# Fitting a minibinder to a DUF4440 protein

A tryptophan, with its broad two-ring side chain, sits on a strand of our target, a DUF4440 domain-containing protein from Glycomyces. The binder facing it is a helical miniprotein of 93 residues. Every structure and outcome here is computed, and none has been tested by experiment.

Target sequence: MSIQSEVQAVAEVFTRALLANDAARIAEHFTDDWVYVGPDGMVAKADLIEWIATGRLAHHAMEAPGPEHTVTTRDALLVTCRRTSTGAWEGDPYTADEWITDLWIRSGDTWKCAFSQKTPA

Starting binder: MSEEEEEERRRKRRIRELIRELRELIREYEESDDPEERRRIAAEIRELLRELLRLARAAPSEHVAFSPFLESPDAEVNPGMLERFLRRVEKRL

Predicted complex (target, then binder):
């Protein structure tokens, strides 16, 4: 199975965990030092997981309306796509339309996300 | 015009009002040398910003960016960051 197919399978499981708002399962897909960078700063793994675990952040829907762009090495895959999503922040609904880049790195027999970046579309 | 369309127009009109008011308060904040006046202006900015974040359906990253300011009464206004957010909201209207 190709590296791209392996990461795609892991990313599908990860997306289901996000939509289930399953904080423990989501955390398993990140490296310990994962961060994401948005236009207004960085978010650490611990903060994101706490928000989901406490219900401060909820994911409702996610779609990728266009193609993915990938850069592949032996031990890493950089994936960029456009993503639309809906959810709630502290009970208030939100919508987002973003370009998202994720870096997946090999971790034992699986893949983990080590870094993410989001820019508004 | 449906009720949904009328509600959306009211939401956008309120957003434009908030942006205008916030820009005025930012200017006043930047022009003030008085620490007590600056604290009062910052409190007004917090109040309007909370409403704007809700009405604009701001993304989690946008809420988080302002959390230190919104949650601390002594936090200073960051005019550049706030103006960038106002511009993003305007583009989405």

That tryptophan is the target's W89. Binder helix 3 meets it with P60, H63 and V64, and also reaches target Y36, D40, W51, L57 and Y94. The preceding loop runs past target Y94, while R88 on helix 4 pairs with target D40. All mutations are in the binder, and each design is built on and compared with the baseline, the best design so far.

## Helices 3 and 4

Q: Would S61→D, in helix 3, hurt how the binder sticks to the target?

A: No, it is predicted to help. Like serine, the aspartate rests against target Y36, though it brings a negative charge near target E98. Meanwhile, binder R57 gains a backbone-to-backbone hydrogen bond with target T95, which may outweigh that repulsion. D61 joins the baseline.

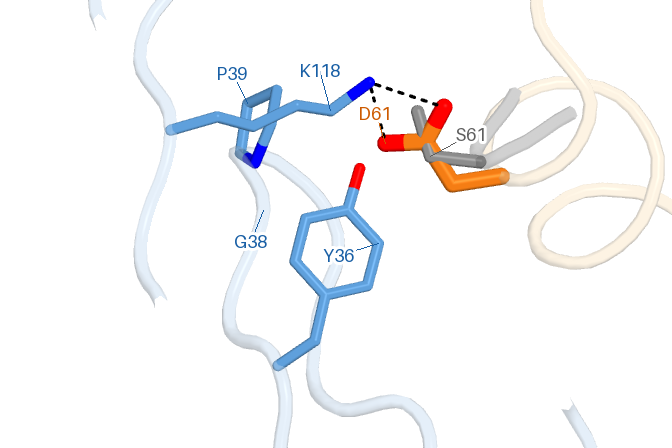
S61→D beside target Y36, G38, P39 and K118, with the old side chain gray, the new one orange and target residues blue. In every panel, a dashed line is a polar contact in that particular model; the text goes by what most predictions agree on, which may be fewer bonds.

Q: If F69→L in helix 3 and R88→F in helix 4 were made, would binding suffer?

A: No, predicted binding improves. Position 69 has no lasting target contact with either side chain. F88 gives up arginine's salt bridge to target D40 and its contact with P39, keeping target P120, and binder R92 gains a hydrogen bond to the backbone of target A121. Neither mutation can be credited alone, and both carry forward.

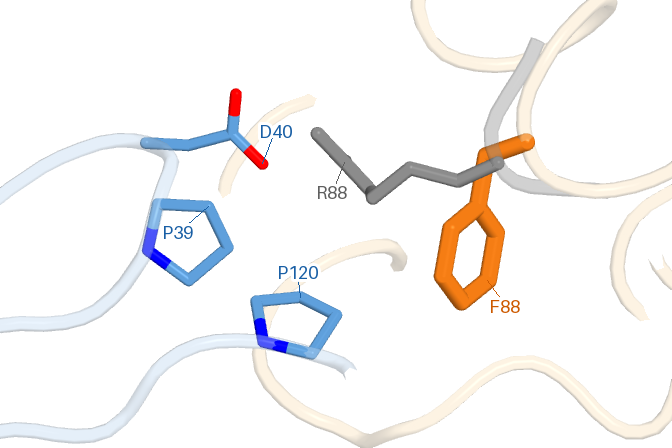
R88→F with target P39, D40 and P120.

Q: How should a design with A58→M in the loop and F88→M rank against the baseline?

A: Far below it in predicted binding. M58 only grazes target Y94, as alanine does. M88 keeps little of the ring's contact with target P120, and binder R92 loses its hydrogen bond. Looser packing at helix 4 may contribute, but so may the larger loop residue.

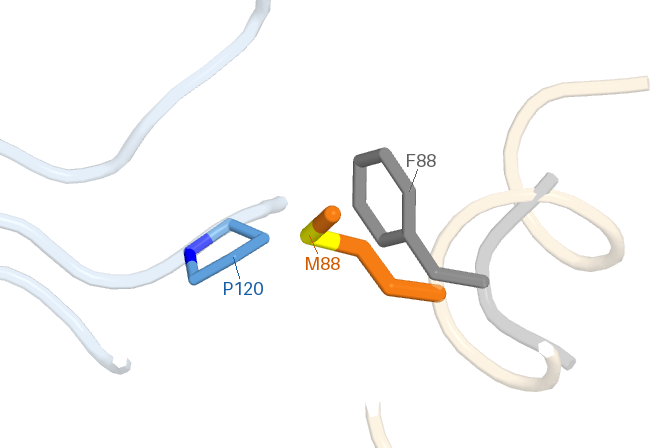
F88→M next to target P120.

Q: Does combining A59→P in the loop, S67→E in helix 3 and F88→R enhance affinity?

A: Yes, predicted affinity rises. P59 brushes target Y94 and T95, as alanine does, and now A96 too. Where serine makes no steady contact, E67 forms a salt bridge with target R56, despite lying near the like-charged target E90. R88 trades target P120 for P39 and the D40 salt bridge.

These charge pairs, and perhaps a stiffer loop, seem to offset the loss of two links: binder D61's salt bridge to target K118 and binder R92's hydrogen bond to target A121. All three mutations enter the baseline.

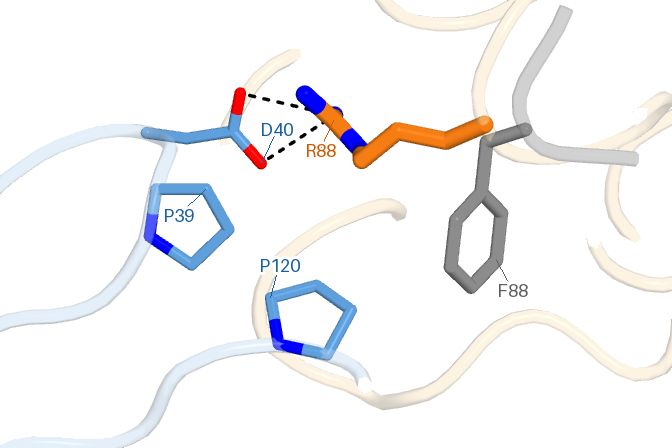
F88→R with target P39, D40 and P120.

## The loop and the aromatic patch

Q: Would R57→P in the loop, together with R88→F, hurt binding?

A: Yes, it is predicted to hurt badly, and the binder can no longer be placed reliably. In the baseline, R57 lies against target Y94 and bonds to the T95 backbone, while R88 pairs with target D40. Proline has no backbone NH to donate, making it the likelier culprit, since F88 is tolerated in an earlier baseline.

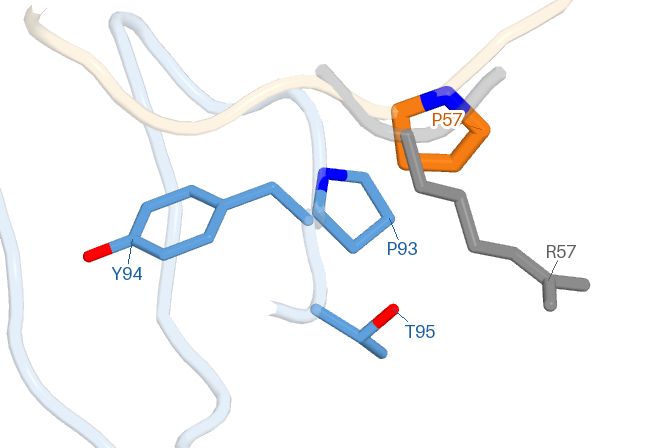
R57→P beside target P93, Y94 and T95.

Q: If V64→F were made in helix 3, would binding suffer?

A: No, it is expected to hold steady. Valine touches target W51 and W89; phenylalanine keeps W51 and swaps W89 for V43, while binder M81 picks up target D40. This looks like an even exchange of hydrophobic contacts. The baseline keeps valine.

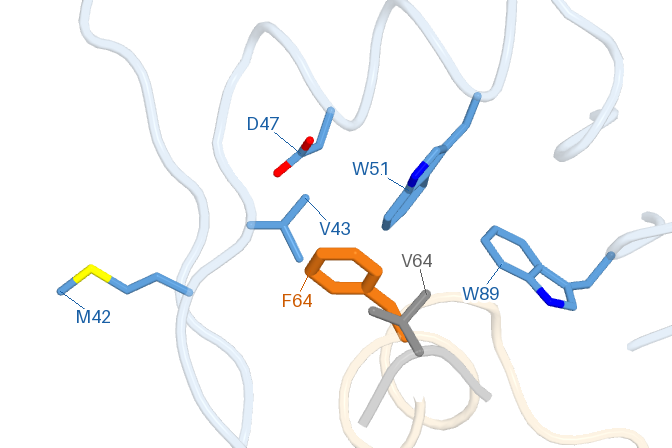
V64→F among target M42, V43, D47, W51 and W89.

Q: Where should a design with R57→F, P59→Y and E67→W rank?

A: Far below the baseline in predicted binding. F57 shifts from target Y94 to P93, and the T95 backbone bond disappears. Y59 reaches target A96 and E98 and hydrogen-bonds to the D97 backbone. W67 lies against target W51, R56 and W89 but cannot form the salt bridge. The new contacts apparently fail to replace the lost polar ones.

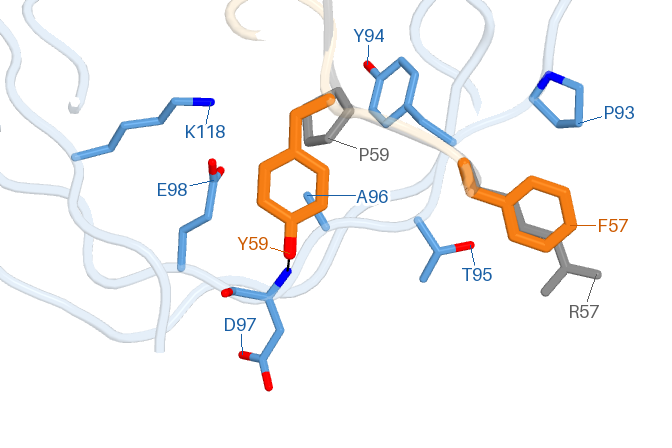
P59→Y and R57→F along target P93 to E98, with K118.

Q: Do A58→L, E62→D in helix 3 and K91→P in helix 4 together enhance affinity?

A: No, predicted affinity falls. L58 still just skims target Y94. Position 62 goes from a faint contact with target D40 to a close approach of like charges. P91 loses lysine's light touch on target A121 and may strain its helix. Gains elsewhere, including binder D61's salt bridge to target K118, do not compensate.

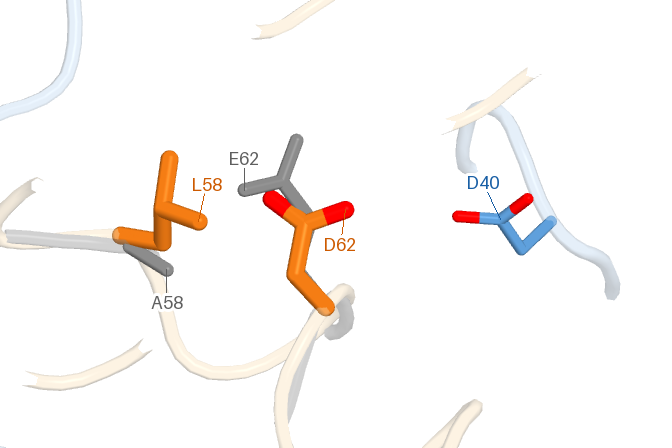
E62→D and A58→L, with target D40.

Q: Would A58→I, E67→Q and R88→N hurt binding?

A: Yes, the predicted loss is large. I58 gets no more from target Y94 than alanine does. Q67 reduces the salt bridge with target R56 to a hydrogen bond, and N88 loses target D40 and hardly reaches P39. Removing both charge pairs is a plausible cause, though position 58 changes too.

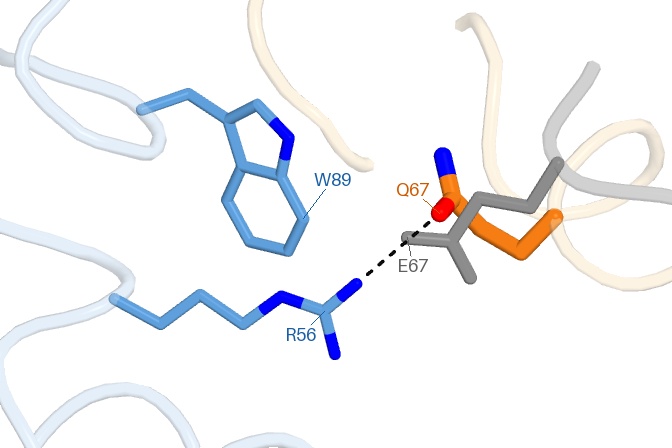
E67→Q near target R56 and W89.

Q: If A58→L were made alone, would binding suffer?

A: Yes, the prediction is weaker binding. Leucine's own contact with target Y94 stays marginal, but its neighbours shift. Binder P59, P60 and E62 gain contacts, while R57 loses its packing against target Y94 and A65 leaves target D40. Extra bulk here seems to change how the binder sits, which could also contribute to the earlier losses involving position 58.

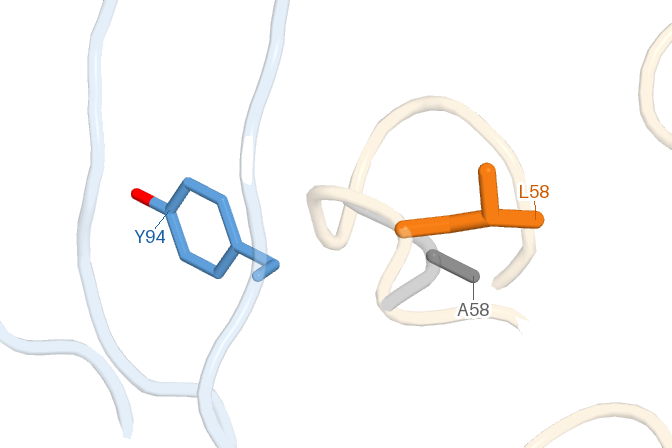
A58→L beside target Y94.

Q: How should A58→W, with P60→L and A65→N in helix 3, rank against the baseline?

A: Far below it, with no trustworthy binding arrangement predicted. Baseline P60 nestles among target L57, W89 and Y94, A65 sits against target D40, and A58 skims target Y94. Enlarging all three may crowd a close fit, but the blame cannot be divided.

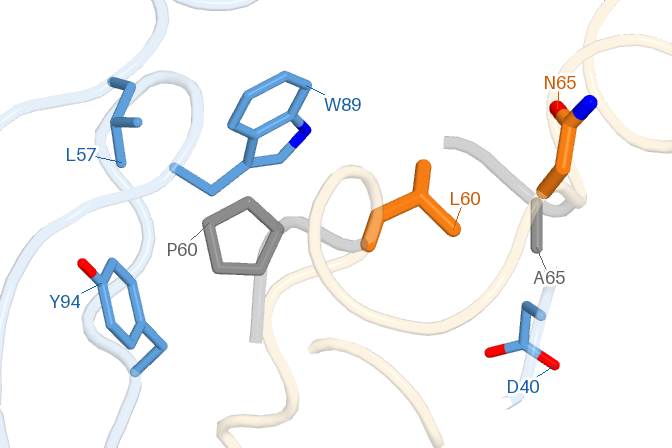
P60→L and A65→N laid onto the baseline pose, with target D40, L57, W89 and Y94.

Q: Does P59→F enhance affinity?

A: No, predicted affinity drops sharply, and the binder's position becomes uncertain. Proline only brushes target Y94, T95 and A96, so lost contacts hardly explain this. Alanine and proline both permit a defined interface, whereas phenylalanine and the earlier tyrosine combination fare badly, suggesting that the loop needs a compact residue here.

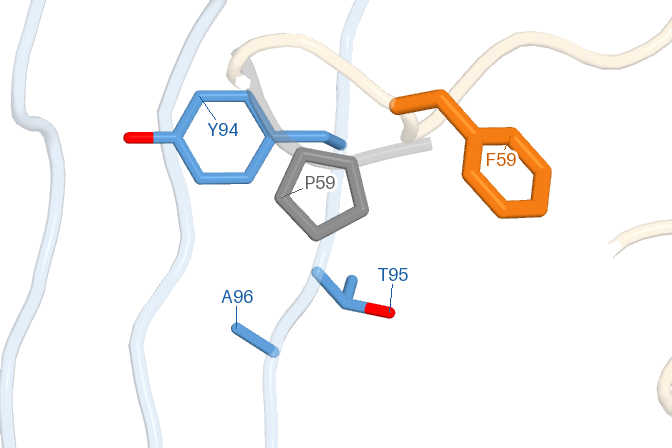
P59→F beside target Y94, T95 and A96.

## Contacts around target T95 and R56

Q: Would R57→F on its own hurt binding?

A: No, the prediction shows no real effect. The ring lies along target P93, Y94 and T95, and the backbone bond to T95 survives. Arginine's charge therefore seems dispensable, and this mutation alone does not explain the earlier triple-aromatic result. The baseline keeps R57.

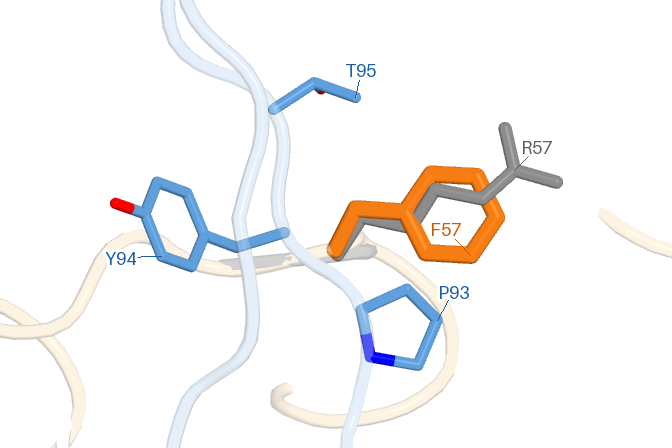
R57→F against target P93, Y94 and T95.

Q: If E67→W were the only change, would binding suffer?

A: Yes, modelled binding weakens. Tryptophan rests against target W51 and R56 and removes the like-charge approach to target E90, but it sacrifices the R56 salt bridge. A complementary charge appears to be worth more here than a large ring.

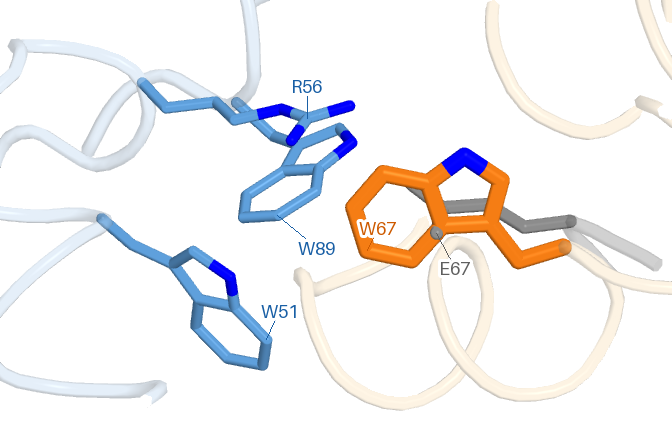
E67→W with target W51, R56 and W89.

Q: How should R57→F plus E62→D rank?

A: About level with the baseline in predicted binding. F57 touches target P93 and Y94 and keeps the T95 backbone bond. D62 again sits near the like-charged target D40, but binder R84 gains a salt bridge to that residue and binder R92 a hydrogen bond to target T95, perhaps balancing the cost. Neither mutation is kept.

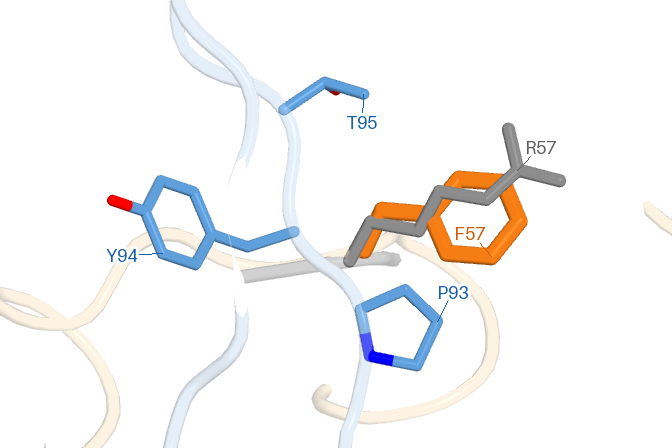
R57→F alongside target P93, Y94 and T95.

## Helix 3 and its flanking contacts

Q: Do P60→Y, D61→A and R88→Y together enhance affinity?

A: No, predicted affinity is much lower, and the binder docks differently. Y60 has no lasting contact in place of proline's fit among target L57, W89 and Y94. A61 moves from target Y36 to W99. Y88 leaves target P39 and D40 for P65, T84 and D97, hydrogen-bonding to target R82 and D97. These contacts belong to another pose, so they say little about the original site.

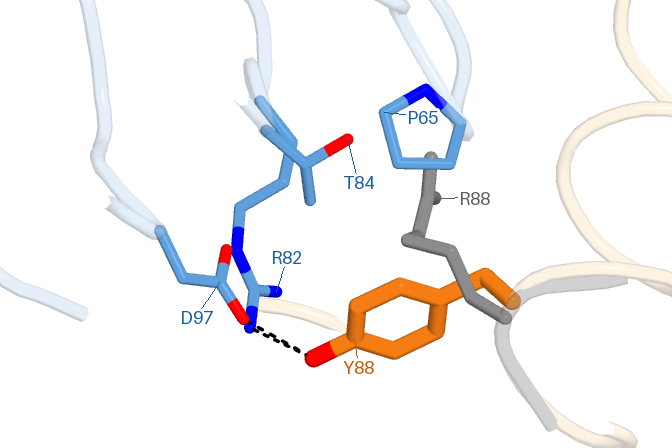
R88→Y with target P65, R82, T84 and D97, the old binder laid onto the new pose.

Q: Would R57→I, H63→F in helix 3 and R88→P hurt binding?

A: Yes, they are predicted to hurt severely, leaving no dependable model of the complex. The changes affect the loop's hold on target Y94 and T95, histidine's contact with target W89, and the salt bridge to target D40. Proline may also disrupt helix 4, but no single cause can be picked out.

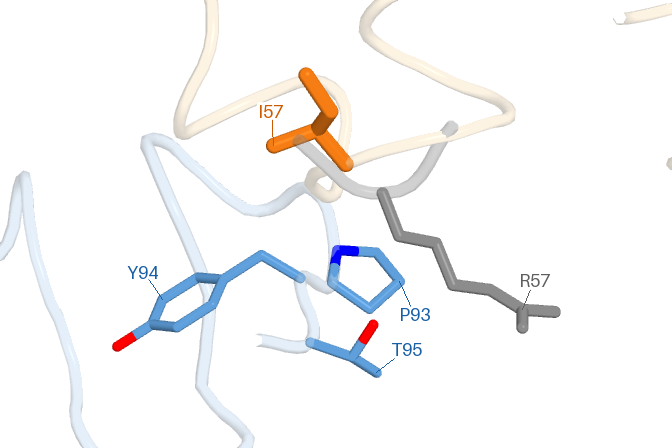
R57→I laid onto the baseline pose, with target P93, Y94 and T95.

Q: If R57→P and V64→L were made, would binding suffer?

A: Yes, heavily, according to the prediction. P57 touches target D92 instead of Y94 and lacks the T95 backbone bond. L64 keeps target W51 but loses W89, and binder P60 slips from target Y94 toward W51. Since F64 loses the same W89 contact without a predicted penalty, suspicion again falls on proline at 57.

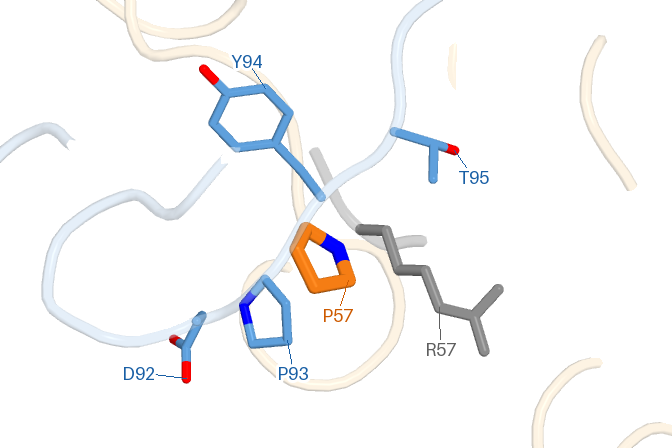
R57→P beside target D92, P93, Y94 and T95.

Q: Where should R57→H, with E3→R and I26→A in helix 1, rank?

A: Roughly level with the baseline in predicted binding. Neither helix 1 position makes steady contact with the target, before or after. H57 preserves both the contact with target Y94 and the T95 backbone bond, consistent with the backbone mattering more than the charge. The baseline stays unchanged.

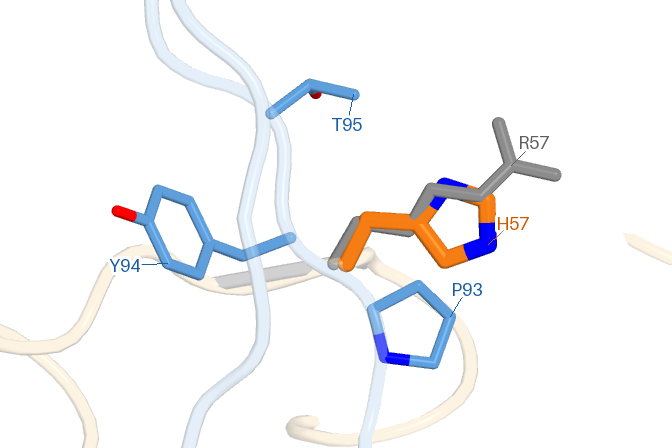
R57→H with target P93, Y94 and T95.

## What this target wants

The best design carries A59→P, S61→D, S67→E and F69→L, with position 88 back at arginine. Its predicted binding is far better than the start's, and its interface is modelled with confidence.

Final binder: MSEEEEEERRRKRRIRELIRELRELIREYEESDDPEERRRIAAEIRELLRELLRLARAPPDEHVAFEPLLESPDAEVNPGMLERFLRRVEKRL

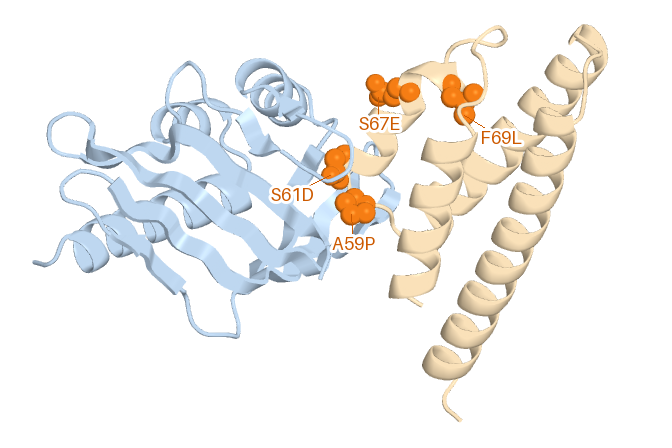
The final complex, with the target pale blue, the binder pale orange and side chains that differ from the start as orange spheres.

The predictions favor a close fit around target W89, carried by binder P60, H63 and V64, with A65 against target D40 and R54 against target D92. Position 64 accepts valine or phenylalanine. Positions 60, 63 and 65 change only in combinations, all unfavorable, so keeping them is the cautious choice.

In the loop, the predictions favor a residue at 57 that lies against target Y94 and keeps the T95 backbone bond, as arginine, phenylalanine and histidine can. Alanine suits 58, and a compact residue such as proline suits 59. Around the edges, they favor aspartate at 61 beside target Y36 and glutamate at 67 opposite target R56. Arginine at 88 pairs with target D40, though phenylalanine also appears there in an improved design.

The changes to avoid, on these predictions, are proline at 57, extra bulk at 58, an aromatic ring at 59, and trading the salt bridge at 67 for a large ring.